# Designing a minibinder against an RsbRD N-terminal domain

One isoleucine on this target is touched by two binder helices at once, in a site that mixes hydrophobic side chains with charged ones. The target is the RsbT co-antagonist protein RsbRD N-terminal domain-containing protein from Desulfovibrionaceae, and the binder has 65 residues. All structures and effects here come from computation, with nothing measured experimentally.

Target sequence: MTIYDLLKANRETLVGQWIAQIQETYPIDTVGFLRSRKDQFHNPVGDKTEKAVAALFDMLAEDGIDPEKAAQPLDDIIRIRAIQSFTPEQAVAVIYFLKTIVRNALGAQIAEHRLYPQLLALESQIDTMVLISFGIYAKCREKLHIMRAEEYKRRYAQLIRRAERILDTPAGEPDI

Starting binder: MKEILREWYEEYGDEALIGAKVFLNDEDLYDATFEELLDAMSEDELALFASIFMGYIAIQKKRNQ

In silico complex, binder last:
Amino acid sequence: MTIYDLLKANRETLVGQWIAQIQETYPIDTVGFLRSRKDQFHNPVGDKTEKAVAALFDMLAEDGIDPEKAAQPLDDIIRIRAIQSFTPEQAVAVIYFLKTIVRNALGAQIAEHRLYPQLLALESQIDTMVLISFGIYAKCREKLHIMRAEEYKRRYAQLIRRAERILDTPAGEPDI
Amino acid sequence: MKEILREWYEEYGDEALIGAKVFLNDEDLYDATFEELLDAMSEDELALFASIFMGYIAIQKKRNQ
């Protein structure tokens, strides 16, 4: 009996709890609002989160985390949360939820089969996912800030050109 | 779907524009207008971005209370 056998045997429960706990990070009014608009929005954030969580869980249960393969499902979770303006700790903490979920659901079986060294190895892989997620979050927030600065520069340039036209001077054009 | 996103662009301005640019993550769209970004999105991408931005709105409203 390995911890990976326990993960596989309990996949639906653990993945379901992880998805539910991520959903609980949103304001209560958001959950009710999304449900009231179900016909208009099929909940595609929820669908994307579910697929990404399942993919990450399956990597942990089988071959462990390969940073190159994990980047896409982590990006699918973390980029959304960055755009939604969660704080760094709020955006990334959802990856840590799996540690508590595993301990609470499998704690007795881990103790019975003496799997604590494997649990420590599993949690080290979760820590790696958190580090990758922080990198994704930071890159997304940096892009948001850069793009905001570029948009202000475009708006400023447009205001200058409009001011030159209002002054009704041919010298508003550079070669006069 | 585009109509709802246009309404949010009118209300939230640059945050909707910049959010759409980061969502699409395409350097060729760096200088795009909001309408060009909407035209670059598939129907599935439009639905996903609208759901993302609805979450943004809800979080902003909670913080302003």
């Amino acid at each position: 009996m390995t911890i990976y056998d326990l993960l596989k045997a309990n996949r639906e429960t653990l993945v379901g709890q992880w998805i539910a706990q991520i959903q609980e990070t949103y304001p209560i009014d958001t959950v009710g609002f999304l449900r009231s608009r179900k016909d208009q929005f099929h909940n595609p954030v929820g669908d994307k989160t579910e697929k990404a969580v399942a993919a990450l869980f399956d990597m942990l249960a089988e071959d462990g985390i390969d940073p190159e393969k994990a980047a896409q499902p982590l990006d699918d979770i973390i980029r959304i949360r960055a755009i939604q303006s969660f704080t760094p700790e709020q955006a990334v903490a959802v990856i840590y939820f799996l540690k508590t979920i595993v301990r609470n659901a499998l704690g007795a079986q881990i103790a019975e089969h003496r799997l604590y060294p494997q649990l420590l190895a599993l949690e080290s892989q979760i820590d790696t996912m958190v580090l990758i997620s922080f990198g994704i979050y930071a890159k997304c927030r940096e892009k948001l800030h850069i793009m905001r600065a570029e948009e202000y520069k475009r708006r400023y340039a447009q205001l200058i050109r409009r001011a030159e036209r209002i002054l009704d001077t041919p010298a508003g054009e550079p070669d006069i | 779907m585009k109509e709802i996103l246009r309404e949010w662009y009118e209300e939230y301005g640059d945050e909707a524009l910049i959010g759409a640019k980061v969502f699409l993550n395409d350097e060729d769209l760096y200088d795009a207008t909001f309408e060009e970004l909407l035209d670059a999105m598939s129907e599935d991408e439009l639905a996903l971005f609208a759901s993302i931005f609805m979450g943004y709105i809800a979080i902003q409203k909670k913080r302003n209370q």

That isoleucine is target Ile83. Binder helix 2 lies along target Leu144, Met147 and Arg148, while helix 4 covers target Val45, Ile80 and Gln84. Every edit is in the binder, and each design is compared with the parent sequence, the best one so far.

## Tryptophan in place of Lys21, serine in place of Ile52

This design is expected to be a much weaker binder. Ile52 in helix 4 rests against target Val45, Ile80, Ile83 and Gln84, whereas serine keeps only the backbone hydrogen bond to Gln84. Trp21 still touches target Met147, so the lost hydrophobic packing is the likelier cause.

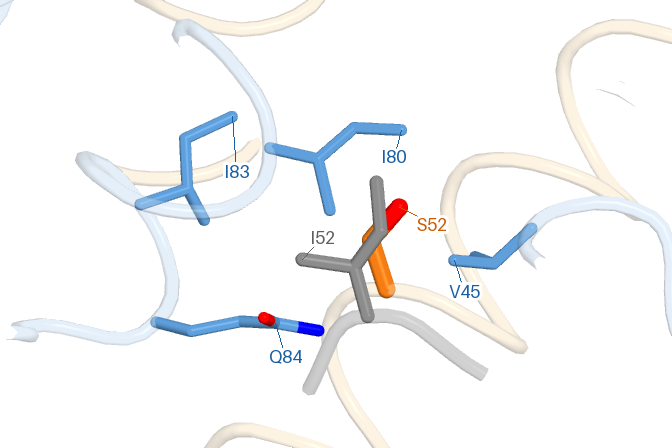
Serine in place of Ile52 near target Val45, Ile80, Ile83 and Gln84, with the old side chain gray, the new one orange and target residues blue. Here and below, any dashes link polar atoms that lie close in one sampled model; only those that persist from model to model count as bonds in the text.

## Glutamate in place of Asp14, Gly19 and Arg63, threonine in place of Ile52

The combination underperforms in silico. Glu14 preserves the salt bridge to target Arg155, but Glu19 puts a charge against hydrophobic target Ile83, and Glu63 loses a hydrogen bond to target Ser85. Threonine, branched like isoleucine but more polar, retains most of the packing at position 52.

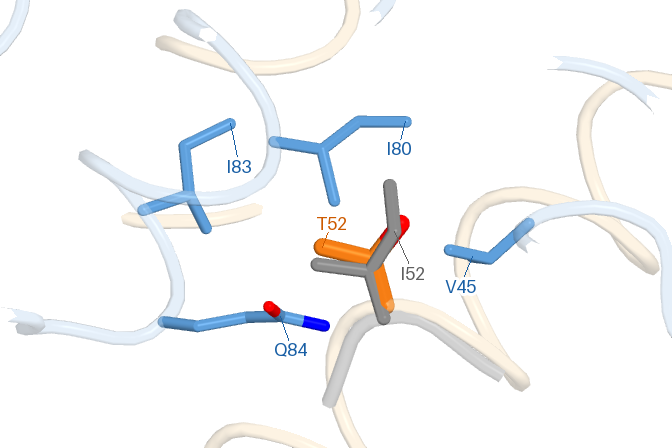
Threonine in place of Ile52, with target Val45, Ile80, Ile83 and Gln84.

## Leucine in place of Ile18 and Ser51

A much weaker binder is expected. Leu18 in helix 2 loses target Leu144, and Leu51 in helix 4 trades target Pro44 for Leu34. Leucine's shape may fit poorly at either position.

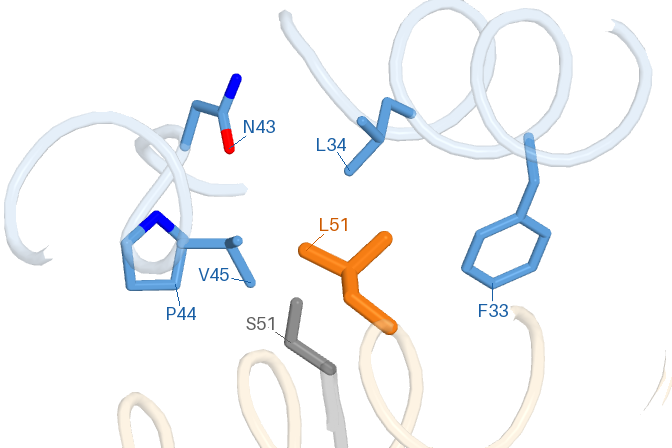
Leucine in place of Ser51, with target Phe33, Leu34, Asn43, Pro44 and Val45.

## Leucine in place of Ile4, phenylalanine in place of Ile52

This pair underperforms badly in silico, and no reliable complex emerges. In the parent sequence, Ile4 in helix 1 touches target Phe41. The ring at 52 may be too large for the space beside target Ile80 and Ile83, though that is only an inference.

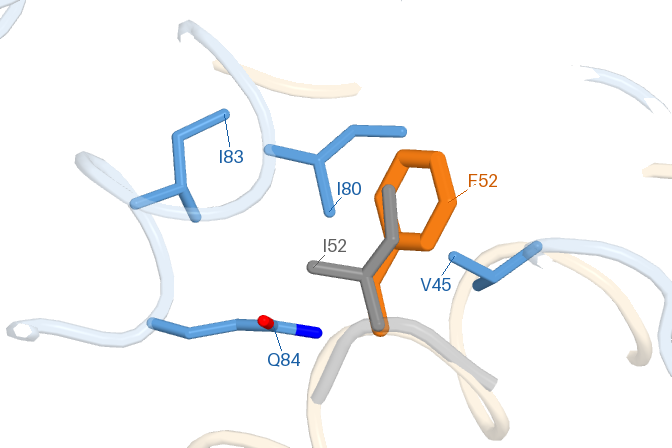
Phenylalanine in place of Ile52, with target Val45, Ile80, Ile83 and Gln84.

## Lysine in place of Asp14, asparagine in place of Tyr56

Predicted binding is far weaker. Lys14 replaces the salt bridge to target Arg155 with a like-charge encounter. Asn56 hydrogen-bonds to target Ile83 and Ser85, but nearby binder Ile52 loses some packing.

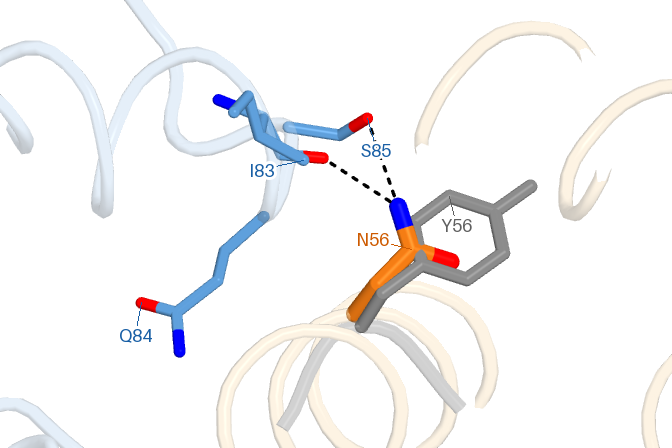
Asparagine in place of Tyr56, with target Ile83, Gln84 and Ser85.

## Glutamate in place of Ile18, histidine in place of Phe23

In silico, the design underperforms severely and has no dependable binding pose. Phe23 only grazes the target, so I suspect the charge introduced where Ile18 meets hydrophobic target Leu144 and Met147.

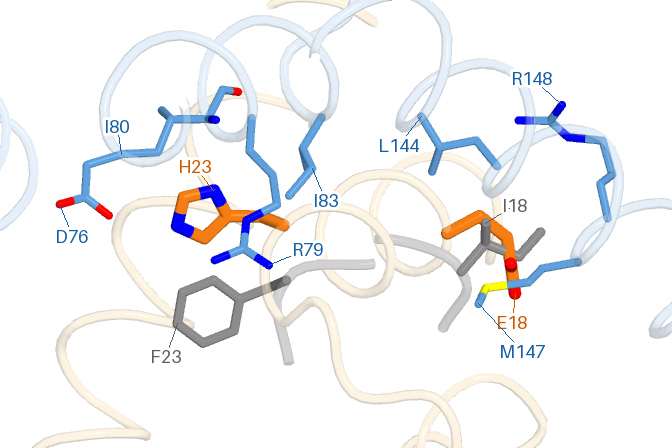
Glutamate in place of Ile18 and histidine in place of Phe23, overlaid on the parent's pose near target Arg79, Ile83, Leu144, Met147 and Arg148.

## Alanine in place of Gly19, serine in place of Asp31

This design is expected to be a stronger binder and becomes the parent sequence. The contacts don't explain why: Ala19, like glycine, only brushes target Ile83 and Leu144, and Ser31 gives up a salt bridge to target Arg154. Alanine may stabilize helix 2.

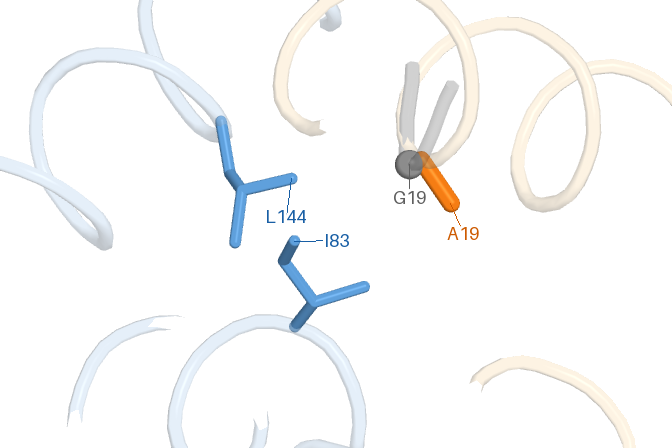
Alanine in place of Gly19, with target Ile83 and Leu144.

## Serine in place of Lys21, glycine in place of Ala58

These edits underperform by a wide margin in silico. In the current parent, Lys21 lies against target Met147 and pairs with Glu151, while serine hardly reaches Met147. Gly58 loosens contact with target Thr30 and may destabilize helix 4.

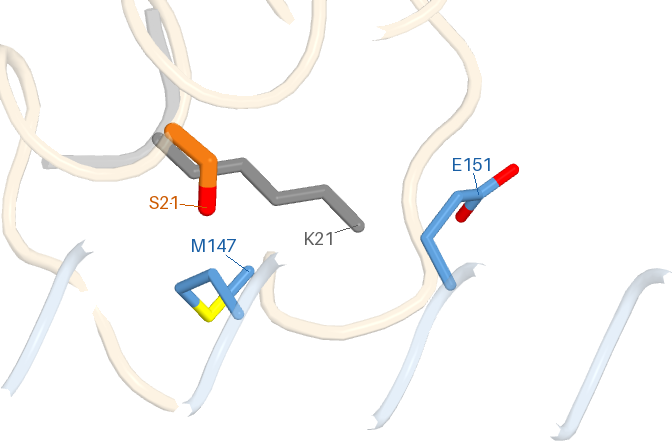
Serine in place of Lys21, with target Met147 and Glu151.

## Histidine in place of Glu15, tyrosine in place of Ile18 and Lys62, glycine in place of Ala50

The result is expected to be a far weaker binder. His15 exchanges a salt bridge with target Arg148 for a hydrogen bond to the target Ile83 backbone. Tyr18 loses target Leu144 and Gly50 loses target Phe41, while Tyr62 stays on target Pro27. No single loss can be blamed.

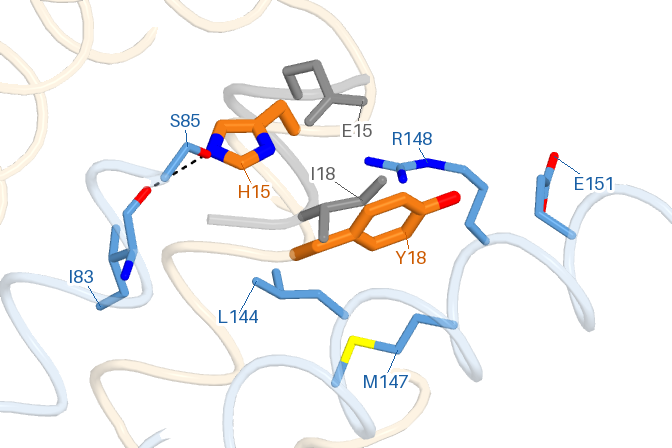
Tyrosine in place of Ile18 and histidine in place of Glu15, with target Ile83, Ser85, Leu144, Met147, Arg148 and Glu151.

## Alanine in place of Ile18, aspartate in place of Tyr30, glutamine in place of Ser51, asparagine in place of Ile59

This design outperforms in silico, and all four edits enter the parent sequence. Little Ala18 still touches target Leu144 and Met147. Asp30, in a loop, forms a salt bridge with target Lys143.

In helix 4, Gln51 hydrogen-bonds to target Asn43 and the Val45 backbone, and Asn59 to the target Gln84 backbone. These well-matched polar groups plausibly help, although no edit is isolated.

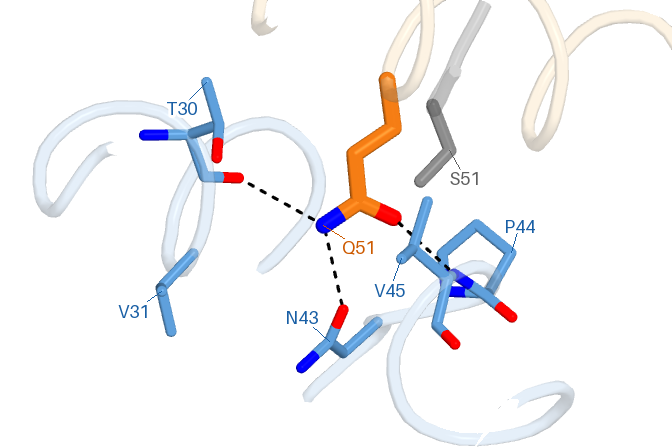
Glutamine in place of Ser51, with target Thr30, Val31, Asn43, Pro44 and Val45.

## Valine in place of Leu48, histidine in place of Gln51

A weaker binder is expected. The shorter Val48 no longer reaches target Val45. His51 keeps the hydrogen bond to target Asn43 but loses the one to Val45, so both edits loosen the hold on the same residue.

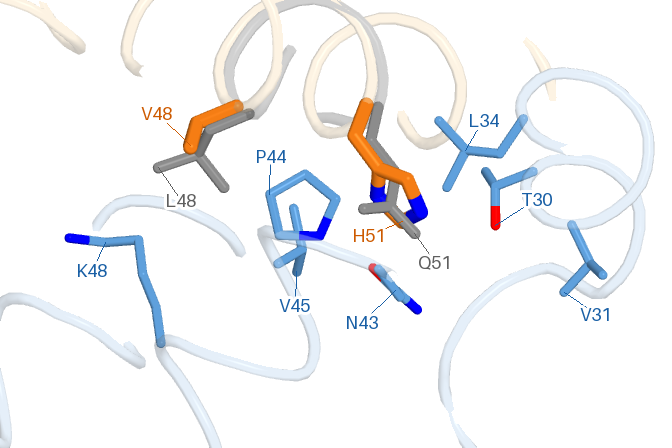
Histidine in place of Gln51 and valine in place of Leu48, near target Leu34, Asn43, Pro44, Val45 and Lys48.

## Phenylalanine in place of Trp8, glutamine in place of Met54, valine in place of Gln60, glutamate in place of Lys62

The design performs about level in silico, so the parent stays. Phe8 and Gln54 both maintain contact with target Phe33, though Gln54 loses target Thr30. Positions 60 and 62 have little contact to lose.

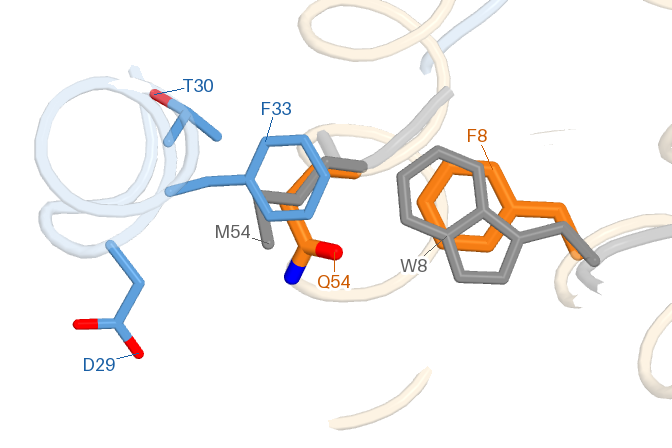
Glutamine in place of Met54 and phenylalanine in place of Trp8, with target Asp29, Thr30 and Phe33.

## Tyrosine in place of Glu15, glutamine in place of Arg63

Predicted binding is essentially unchanged, and neither edit is kept. Tyr15 forfeits the salt bridge to target Arg148 but hydrogen-bonds to target Ile83 and Arg141, while binder Asp14 takes over the bridge. Gln63 loses its predecessor's hydrogen bond to target Ser85. Gains and losses may cancel.

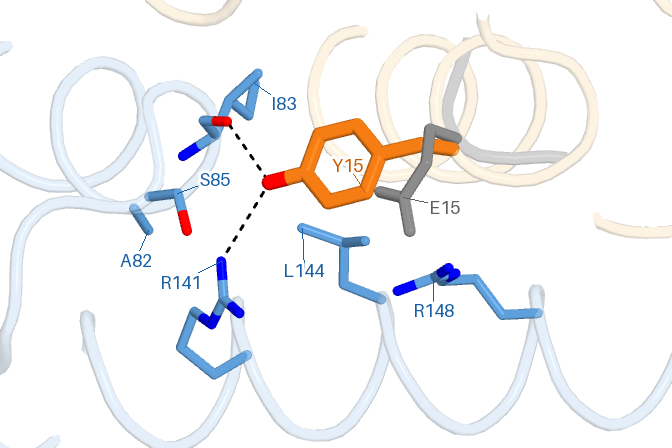
Tyrosine in place of Glu15, near target Ile83, Arg141, Leu144 and Arg148.

## Valine in place of Ile52, lysine in place of Met54

This pair ties with the parent in silico and is not adopted. Valine, also branched and hydrophobic, preserves the contacts with target Ile80, Ile83 and Gln84. Lysine's long chain lies against target Thr30 and Phe33, as methionine does.

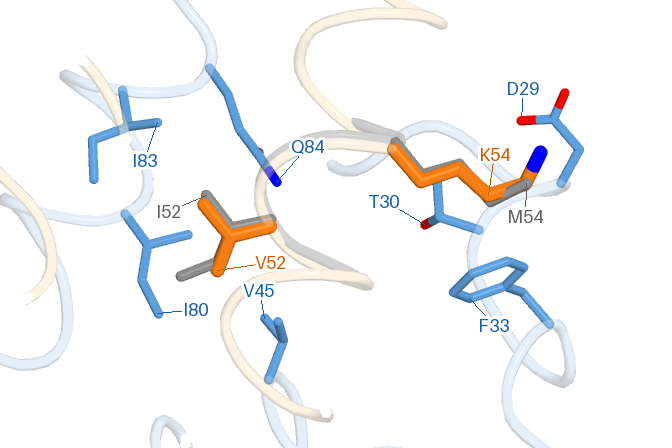
Valine in place of Ile52 and lysine in place of Met54, near target Thr30, Phe33, Ile80, Ile83 and Gln84.

## Isoleucine in place of Ala18, alanine in place of Lys21, tyrosine in place of Leu24, glycine in place of Asn25

Together these underperform in silico. Ile18 regains target Arg148, Ala21 still touches target Met147, and Tyr24 makes no lasting contact. Gly25 loses target Arg79, and binder Glu15 and Leu17 also shed packing, which may outweigh the gain.

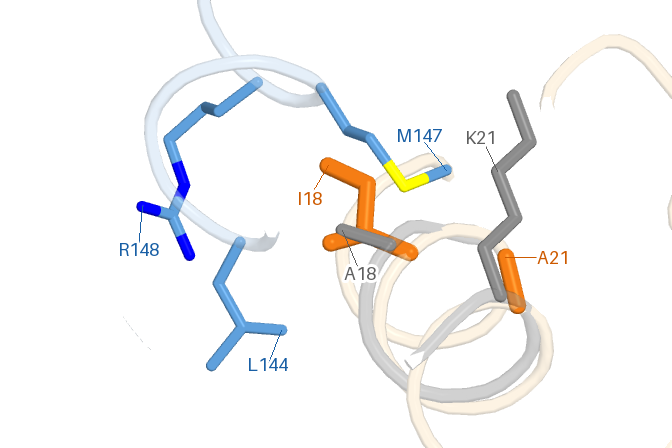
Isoleucine in place of Ala18 and alanine in place of Lys21, with target Leu144, Met147 and Arg148.

## Tyrosine in place of Asn25, asparagine in place of Asp26

The design is expected to bind about as well as the parent, which is retained. In this loop, Tyr25 keeps target Arg79 and adds Lys143 without evident benefit. Position 26 only skims target Lys143 either way.

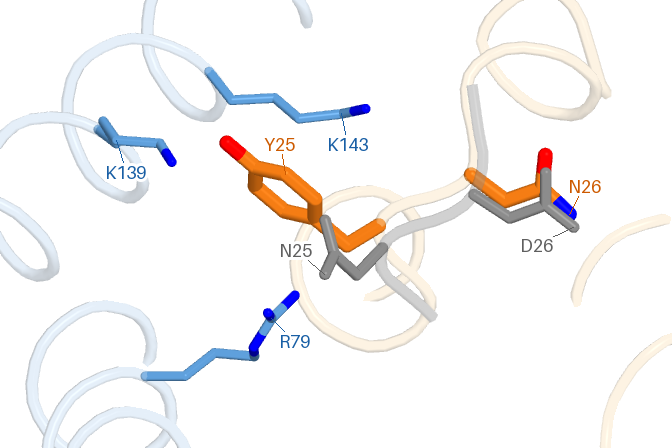
Tyrosine in place of Asn25 and asparagine in place of Asp26, with target Arg79, Lys139 and Lys143.

## Lysine in place of Glu15, glutamate in place of Gln51, tryptophan in place of Ile52, tyrosine in place of Asn59

A much weaker binder is expected, with no trustworthy pose. On the parent's geometry, Lys15 would face positive target Arg148, Glu51 would lack glutamine's hydrogen-bond donor, and Tyr59 would displace another bonding group. Trp52 may crowd target Ile80 and Ile83.

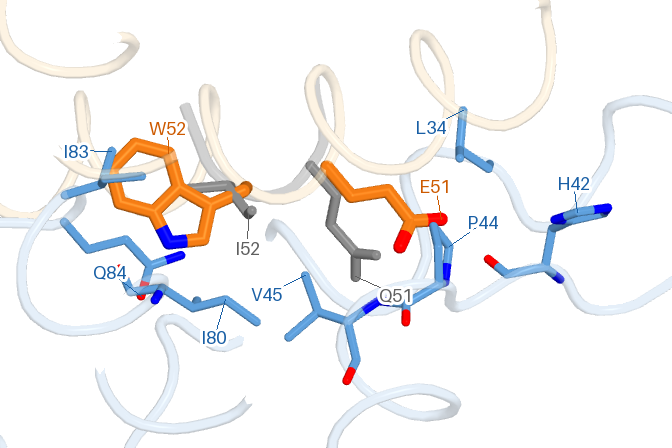
Glutamate in place of Gln51 and tryptophan in place of Ile52, overlaid on the parent's pose near target Pro44, Val45, Ile80, Ile83 and Gln84.

## The final binder

The best design carries Ala18, Ala19, Asp30, Ser31, Gln51 and Asn59. It far outperforms the starting binder in silico, with a confidently predicted interface.

Final binder: MKEILREWYEEYGDEALAAAKVFLNDEDLDSATFEELLDAMSEDELALFAQIFMGYIANQKKRNQ

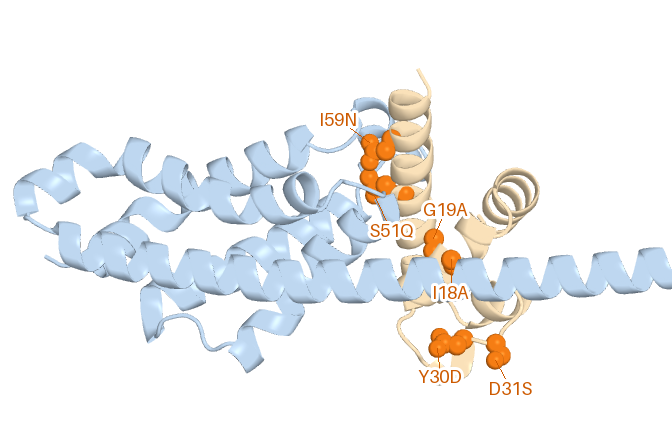
The final complex, with the target pale blue, the binder pale orange and side chains that differ from the start as orange spheres.

## What this target wants

Edits always come in groups here, so individual preferences are inferences. The predictions favor a compact, branched hydrophobe at binder position 52, isoleucine or valine, against target Ile80 and Ile83. Helix 2 supplies further packing through Ala18, Lys21 and Val22, across target Ile83, Leu144 and Met147, and Leu48 covers target Pro44 and Val45.

Around that core, they favor acids at binder positions 14 and 30, facing target Arg155 and Lys143, and amides at 51 and 59 that hydrogen-bond to the target backbone. Binder positions 54, 60, 62 and 63 appear tolerant.

The predictions argue against aromatic or small polar side chains at binder position 52, leucine, tyrosine or glutamate at 18, lysine at 14 or 15, and new glycines in helix 4.